# Antibody variants against the ribosomal silencing factor RsfS

The surface that this antibody Fv covered on RsfS, a ribosomal silencing factor from Eubacteriales, had three parts: strands bearing both charged and nonpolar side chains, a helical patch rich in aromatics and leucines, and loops mixing aspartates with hydrophobic residues.

Target sequence: MEISERAKRIAEILDNKKAQDIVILKVADMTIISDYFVVASAPNVSHVQTLAEEVQLKLREEEGASPIRTEGEREGRWVVIDYGDVLVHIFHKEERGFYQLERLWKVEGNFYDYSAEHKEQ

Starting Fv: VH: QVQLVQSGAEVKKPGASVKVSCKASGYTSKFQIDHWVRQAPGQGLEWMGRILLPIGITKYAPRLQDRVTMTRDTSTSTVYMELSSLRSEDTAVYYCARDTPNFIAFAYWGQGTTVTVSS VL: DVVMTQSPLSLPVTLGQPASISCKSSQSLKKSKGNTIRNWFQQRPGQSPRRLIYESSSRDSGVPDRFSGSGSGTDFTLKISRVEAEDVGVYYCMQMSRQDETFGQGTRLEIK

Backbone model:
């Protein structure tokens, strides 16, 4: 699976801030909404909000990129950050279990378990 | 069986806004993509935009992006399209459409809502 | 901006004869397995549009097998093997992308 540098960088930013269960889904062949989903979770609202802030800060600093739109930051239960080519999903752990987003979007060959591949580092 | 039922016809004056609703009944999935399409009298189809449910992420046609807003109410299974600063050329039938749960586009269409803009 | 150009715009056909409608995109389009970048719609007089073909060649439910879609790259075709009276209406091709979704101008099919 080819993964864009932006999608990998977002996963790295999330990992550096201790996000859990980070996965990357290539969805360009499934939907016109985005090319990639980057999905992560955290155990509480404050951590979810911190993750969302950090992704936005780092992408602004490093790429001059701002999201087209964000949703859910105030509630901190399911934050969506839309960069066009990448859609970032940051869940509270309870919402992650309820929605099971990757079950709807995962197919053969489109899934990368970032956290599993990087946990020793 | 998904059915999309739209709000009734509207007559508006130039400069006003119109908000058309589209209520879904029958099957509902956790993710859905809804579109809005309009058709002026005697003209072809024009895509206005789409909304990803339940999240609310939108993409609008560039010609309309300064005047169109799409919103949703997940508790009533309803999406809304609002067009502001109406002009006579906005007179059209407005359709909502929805993808299948596995994202095959424009599988279901509403009945259409006639919006007439006249002075 | 992807432009979809249909030809012909007007198509008078004798009952029982074949019909062919061409659609050309201004750019080659990426194929998406979960989304079709090439759809065909029929709009009968006084009705909402109805999907006929999705993903270039797949017939929607309830569409007679006399309708077929084909094509690749920038060139796409809708064919009706034997035109019937109920086929009168306007036919639209459509492309979908992350940036926008665009229809062709429409082809009006009429019985001679």
């Amino acid at each position: 699976m080819e993964i864009s540098e932006r999608a990998k960088r977002i996963a790295e930013i999330l990992d550096n801030k201790k996000a859990q269960d980070i996965v990357i889904l290539k969805v360009a062949d499934m939907t016109i909404i985005s090319d990639y989903f980057v999905v992560a979770s955290a155990p509480n609202v404050s951590h979810v909000q911190t993750l969302a802030e950090e992704v936005q800060l780092k992408l602004r600093e490093e790429e001059g990129a701002s999201p087209i739109r964000t949703e859910g930051e105030r509630e901190g239960r399911w934050v969506v950050i839309d960069y066009g080519d990448v859609l970032v999903h940051i869940f509270h752990k309870e919402e992650r279990g309820f929605y099971q987003l990757e079950r709807l979007w995962k197919v053969e060959g489109n899934f990368y378990d970032y956290s599993a591949e990087h946990k020793e580092q | 069986q998904v059915q999309l039922v739209q709000s009734g016809a509207e007559v508006k004056k130039p400069g006003a806004s119109v908000k058309v609703s589209c209520k879904a009944s029958g099957y509902t999935s956790k993710f859905q993509i809804d579109h809005w399409v309009r058709q002026a009298p005697g003209q072809g189809l024009e895509w206005m935009g789409r909304i990803l449910l339940p999240i609310g992420i939108t993409k609008y046609a560039p010609r309309l992006q300064d005047r169109v807003t799409m919103t949703r109410d997940t508790s009533t299974s309803t999406v809304y399209m609002e067009l502001s600063s109406l002009r006579s050329e906005d007179t059209a039938v407005y359709y909502c459409a929805r993808d299948t749960p596995n994202f095959i586009a424009f599988a279901y269409w509403g009945q259409g809502t006639t919006v007439t803009v006249s002075s | 901006d992807v432009v979809m150009t249909q030809s012909p715009l007007s198509l008078p056909v004798t009952l029982g004869q074949p019909a062919s409608i061409s659609c050309k995109s201004s750019q080659s389009l990426k194929k998406s397995k979960g989304n079709t970048i090439r759809n065909w719609f029929q709009q009968r007089p006084g009705q909402s549009p109805r999907r006929l073909i999705y993903e270039s060649s797949s017939r929607d439910s309830g569409v007679p097998d006399r309708f077929s879609g084909s094509g690749s790259g920038t060139d796409f075709t809708l064919k009706i093997s034997r035109v019937e009276a109920e086929d009168v209406g306007v036919y639209y091709c459509m492309q979908m992308s992350r940036q926008d979704e665009t229809f062709g101008q429409g082809t009006r099919l009429e019985i001679k």

All structures and binding effects here came from computation, not experiment. HC and LC mark the binder's heavy and light chains, and unmarked residues belong to the target. Numbering runs sequentially along each chain rather than by an antibody scheme. Each mutant was built on the best design so far, called the template, and compared with it.

## The strands and the neighbouring helical patch

The first swap was HC I57L, in CDR-H2, where the isoleucine lay against R69, V80 and D82. The mutant far outperformed the starting design in predicted binding and became the template. Leucine kept those partners and added E71 and L87, while contacts on the helical patch also shifted. Branching farther from the backbone probably let it fit the strands more closely.

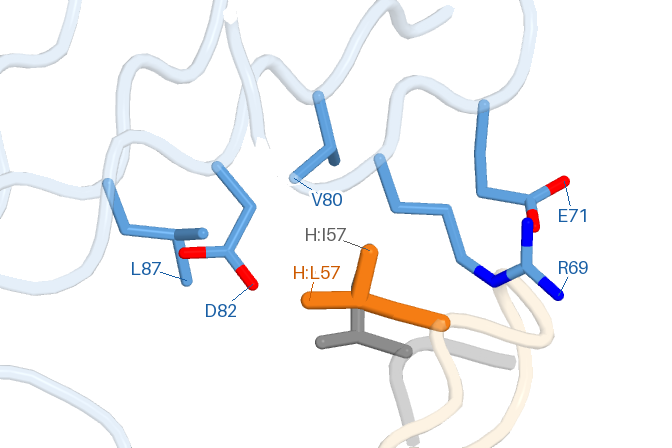
HC I57L beside R69, E71, V80, D82 and L87, with the old side chain gray, the new one orange and target residues blue. In every panel, a dashed line is a polar contact in that particular model; the discussion ignores those that don't recur across predictions.

HC I55T replaced an isoleucine that touched E71, W78 and V80. It brought a large loss of predicted affinity. No reliable bound arrangement emerged, so there were no new contacts to interpret. Threonine may have been too short and polar to cover W78 and V80.

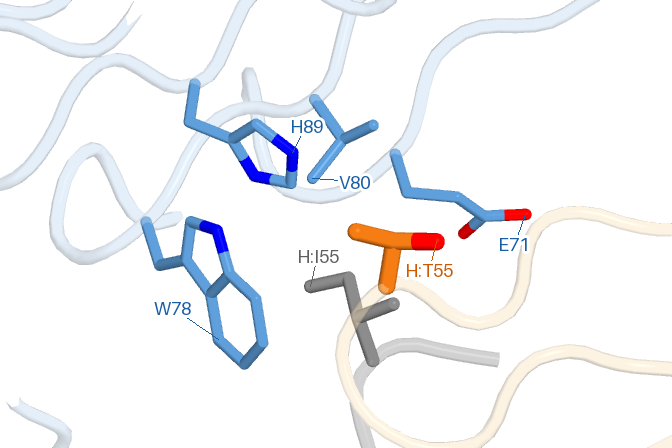
HC I55T laid onto the template's pose, with E71, W78, V80 and H89.

The next mutant paired HC F31L with HC F103I. HC F31 had contacted W78, Y99, L101 and L104, and HC F103 had rested on L104 and W105. By the model's reckoning, this was a much weaker binder than the template. HC L31 met W78, L101 and W105, and HC I103 met T31 and W105. Neither reached L104, a possible cause, though the pairing hid each swap's share.

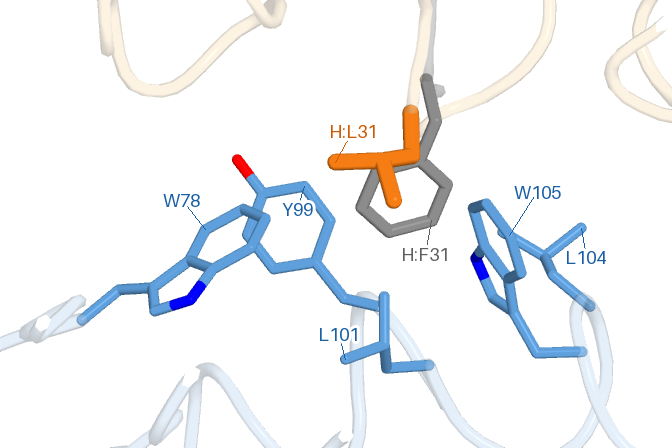
HC F31L among W78, Y99, L101, L104 and W105.

HC I55R put a long, charged side chain in place of the isoleucine on E71, W78 and V80. The swap appeared roughly neutral for modelled binding and was not kept. Arginine held the same contacts and hydrogen-bonded to the W78 backbone. Its aliphatic stem plausibly supplied the packing that threonine could not, while the new bond may only have repaid the cost of partly burying a charge.

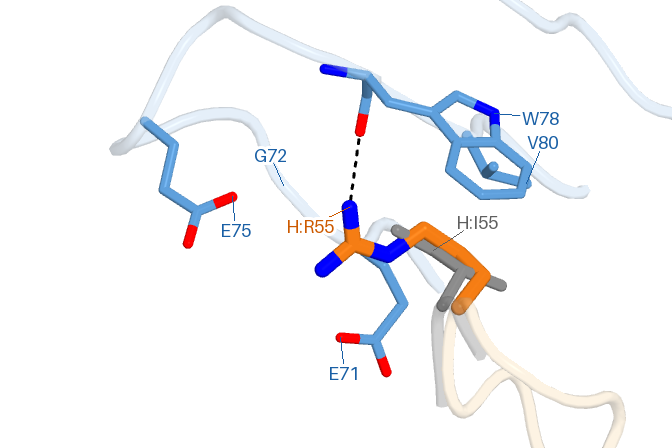
HC I55R with E71, G72, E75, W78 and V80.

## The aspartate-bearing loops and the aromatic surface

HC N102R and LC I37F came together. HC N102 had only grazed M30, and LC I37 had touched I32. The pair outperformed the template in predicted binding, and both swaps were carried forward. LC F37 spread across D29, M30, T31 and I32, whereas HC R102 merely brushed M30, L104 and V107. The ring's broader coverage was a plausible explanation, but neither swap was tested alone.

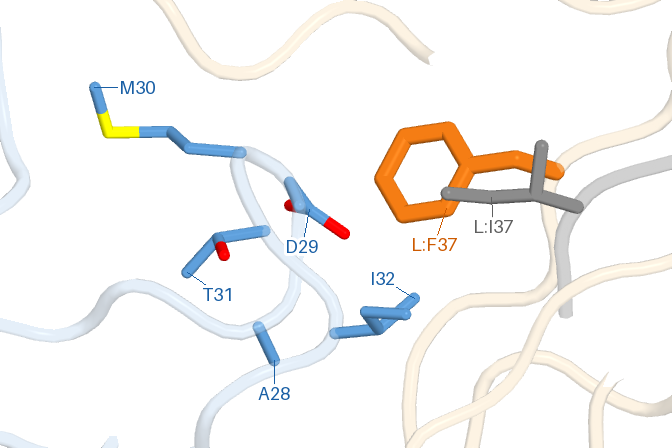
LC I37F beside the target loop from A28 to I32.

HC K30I was combined with LC M96S. The lysine had hydrogen-bonded to the F98 backbone, and the methionine had leaned on I32. Predicted affinity fell. HC I30 touched Y99 without that hydrogen bond, and LC S96 still reached I32. Either the missing bond or serine's smaller nonpolar surface could have been responsible.

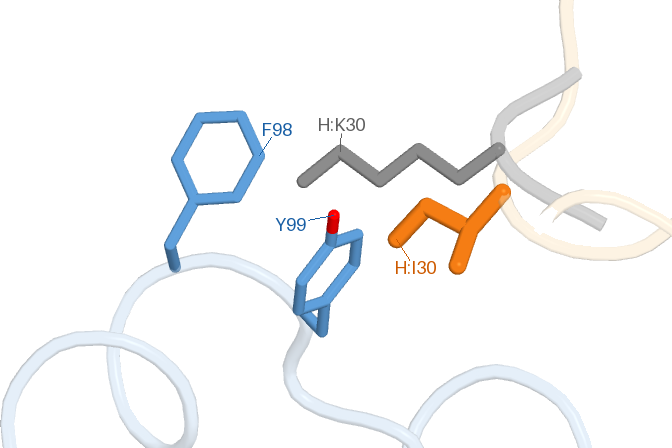
HC K30I with F98 and Y99.

HC P54L exchanged a CDR-H2 proline that sat against W78. The model rated this mutant a weaker binder than the template. Leucine touched both W78 and V80, but HC I55 lost W78, HC L57 lost R69, and HC K30 lost its bond to F98. Although other contacts formed, proline had probably held the loop in a shape that suited its neighbours better.

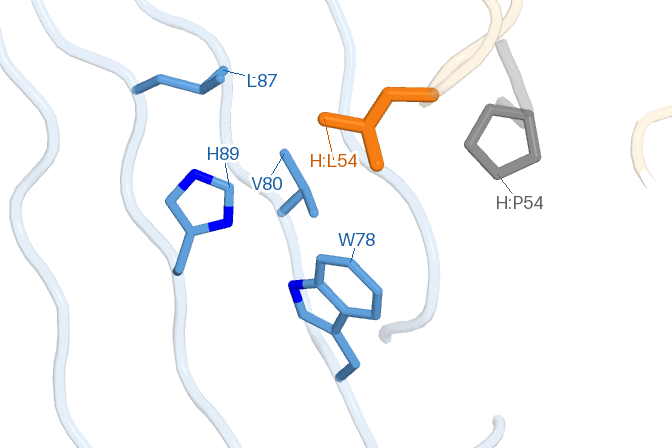
HC P54L with W78, V80, L87 and H89, the old binder laid onto the new pose.

LC R98E reversed the charge of a CDR-L3 arginine that formed a salt bridge with D35 and lay along I33, S34, G84 and D85. In the calculation, the swap appeared to compromise binding severely. Glutamate placed a negative charge close to D35, so an attraction had likely become a repulsion. HC R50 also lost contact with I32.

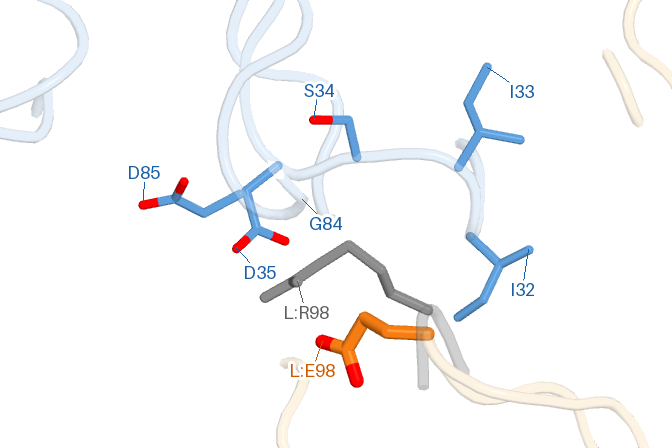
LC R98E with I32, I33, S34, D35, G84 and D85.

HC F31I changed the CDR-H1 ring that touched W78, Y99, L101 and L104. This mutant surpassed the template in predicted binding and replaced it. Isoleucine retained the same partners, while HC K30 gained packing against F98, and HC L57 against E71 and V80. A more compact side chain may have let the surrounding loops settle closer.

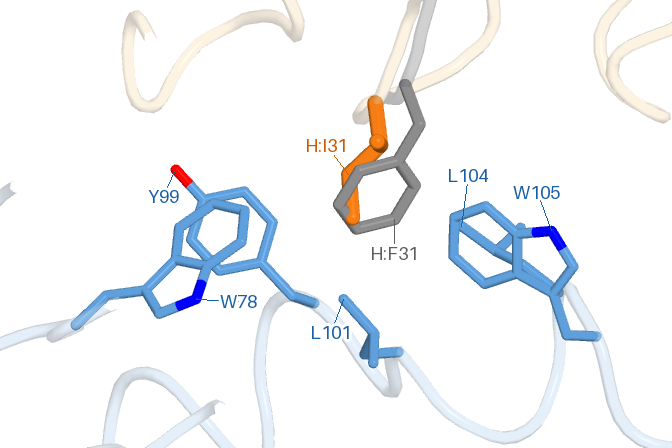
HC F31I among W78, Y99, L101, L104 and W105.

## Around CDR-H3 and CDR-L1

HC I55F was paired with HC F103V. The isoleucine had covered E71, W78 and V80, and the phenylalanine L104 and W105. The result was a large drop in predicted affinity. HC F55 added H89 to the old contacts, but HC V103 only skimmed M30, and HC I31 lost Y99 and L104. Extra bulk on the strands, less bulk on the helical patch, or both may have shifted the heavy chain.

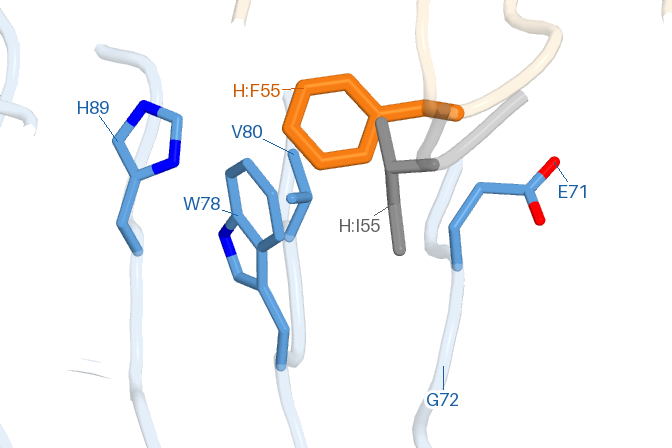
HC I55F with E71, G72, W78, V80 and H89.

LC G34H and LC F37D both altered CDR-L1, where the glycine had made no lasting contact and the phenylalanine had spanned D29 to I32. By the model's estimate, the mutant bound more weakly than the template. LC H34 scarcely reached D29, and LC D37 had no stable partner. New hydrogen bonds from LC S32 to D29 and from LC R98 to the G84 backbone apparently could not offset trading a ring for an acid near an acidic loop.

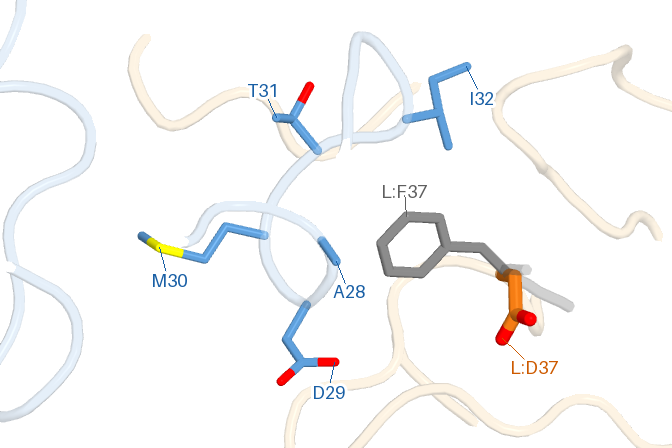
LC F37D with A28, D29, M30, T31 and I32.

HC F103I, now on its own, removed the CDR-H3 ring from L104 and W105. It appeared about neutral for computed binding, and the template stayed. Isoleucine made no persistent contact, but HC I104 picked up T31 and LC R98 bonded to the G84 backbone, perhaps in compensation. This pointed to HC F31L as the likelier liability in their earlier pairing, although the template had since changed.

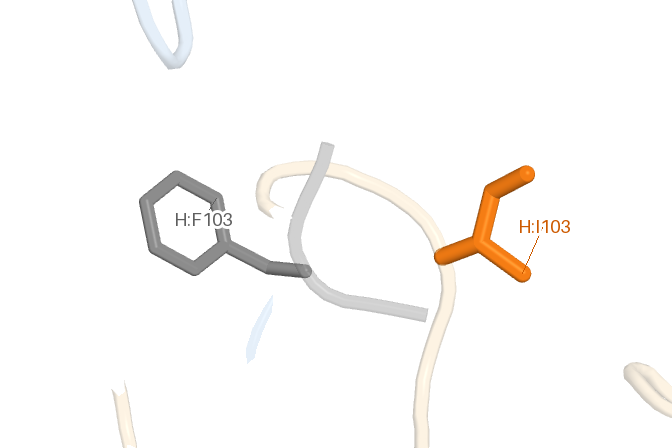
HC F103I, the old binder laid onto the new pose, with no target residue near enough to be drawn.

HC I55T was next combined with LC F37L, replacing the isoleucine on E71, W78 and V80 and the ring on D29 to I32. The pair fell far short of the template in predicted binding. The model could not place the binder with confidence. HC I55T alone had done the same, so it probably sufficed here, leaving the effect of LC F37L unknown.

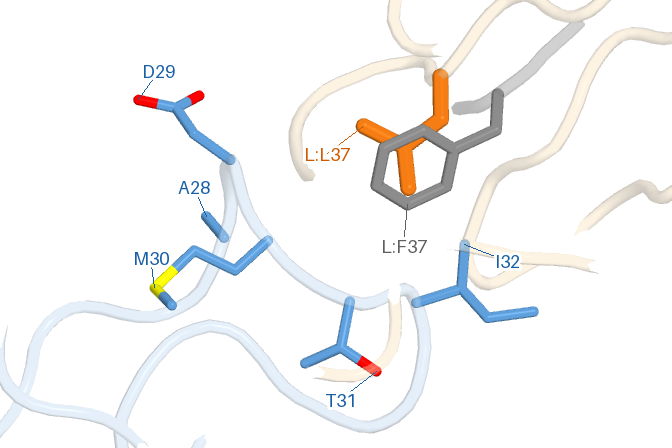
LC F37L with the target loop from A28 to I32.

## The helical patch and the loop from D29 to D35

HC I31L came with LC G34M. The isoleucine had touched W78, Y99, L101 and L104, while the glycine had no regular partner. Predicted affinity dropped sharply. HC L31 contacted L101, L104 and W105, leaving W78 and Y99, and LC M34 found no lasting contact. Both mutants carrying HC L31 had traded Y99 for W105, suggesting that leucine's shape fitted poorly here, though it was never tested alone.

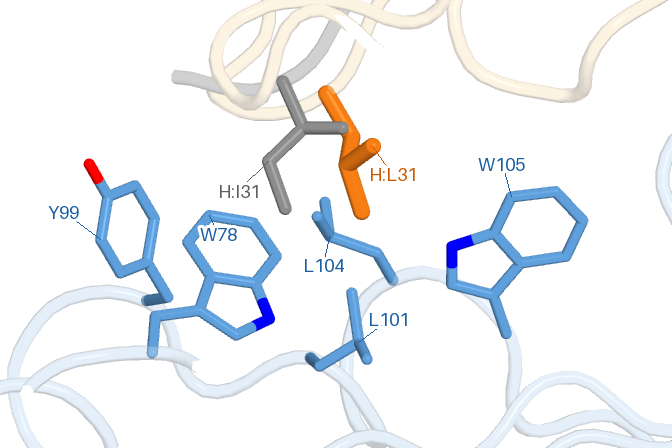
HC I31L among W78, Y99, L101, L104 and W105.

HC I31F and LC R98H changed the isoleucine on W78, Y99, L101 and L104 and the arginine paired with D35. The model judged this a weaker binder than the template. HC F31 kept the same partners. LC H98 hydrogen-bonded to D35 and to the backbones of I32 and G84, but formed no salt bridge. Phenylalanine had already ranked below isoleucine at HC 31, so histidine's own cost remained uncertain.

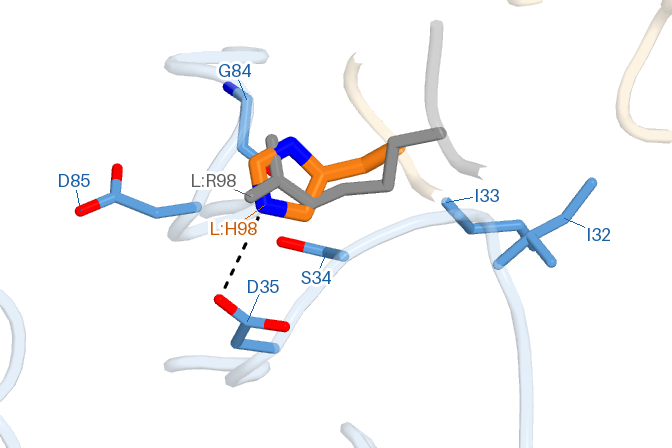
LC R98H with I32, I33, S34, D35, G84 and D85.

HC L52F was paired with LC F37V. The leucine had lightly brushed I33, and the phenylalanine had covered D29 to I32. Together the swaps appeared to impair modelled binding. HC F52 packed against I33 and W105, but LC V37 only grazed I32, while HC I55 lost E71 and HC L57 lost V80. Uncovering the loop, disturbing CDR-H2, or both may have outweighed the new packing.

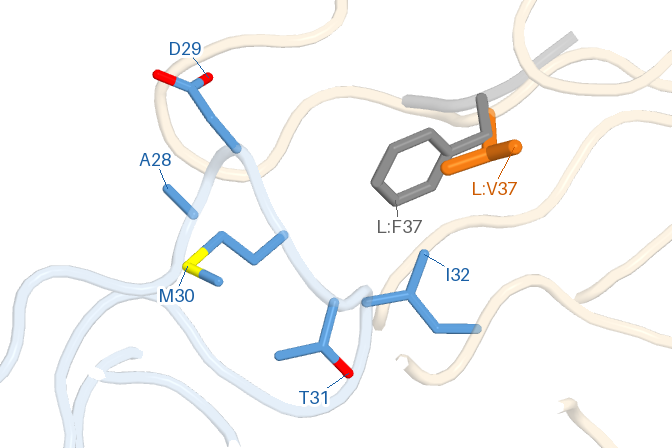
LC F37V with A28, D29, M30, T31 and I32.

## The whole interface

The best design carried HC F31I, HC I57L, HC N102R and LC I37F. Its predicted binding was far better than that of the starting Fv, and its interface was modelled with confidence.

Final Fv: VH: QVQLVQSGAEVKKPGASVKVSCKASGYTSKIQIDHWVRQAPGQGLEWMGRILLPIGLTKYAPRLQDRVTMTRDTSTSTVYMELSSLRSEDTAVYYCARDTPRFIAFAYWGQGTTVTVSS VL: DVVMTQSPLSLPVTLGQPASISCKSSQSLKKSKGNTFRNWFQQRPGQSPRRLIYESSSRDSGVPDRFSGSGSGTDFTLKISRVEAEDVGVYYCMQMSRQDETFGQGTRLEIK

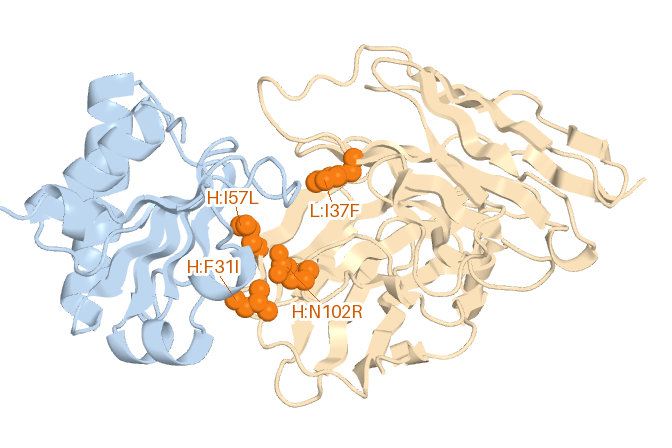
The final complex, with the target pale blue, the binder pale orange and side chains that differ from the start as orange spheres.

On the strands of RsfS, the predictions favored leucine at HC 57, proline at HC 54, and enough aliphatic surface at HC 55 to cover W78 and V80, which isoleucine and arginine both supplied. Between W78 and the helical patch they preferred isoleucine at HC 31, while HC 103 tolerated isoleucine in place of its ring. On the loops they favored a positive arginine at LC 98 facing D35. With evidence only from paired swaps, they also favored phenylalanine at LC 37 across D29 to I32, lysine at HC 30 bonded to the F98 backbone, and methionine at LC 96 on I32.

The predictions argued most clearly against threonine at HC 55, an acid at LC 98 and leucine at HC 54, and less directly against leucine at HC 31 and small or acidic residues at LC 37. Overall, they favored side chains that fitted their own patch without pulling their neighbours off the target.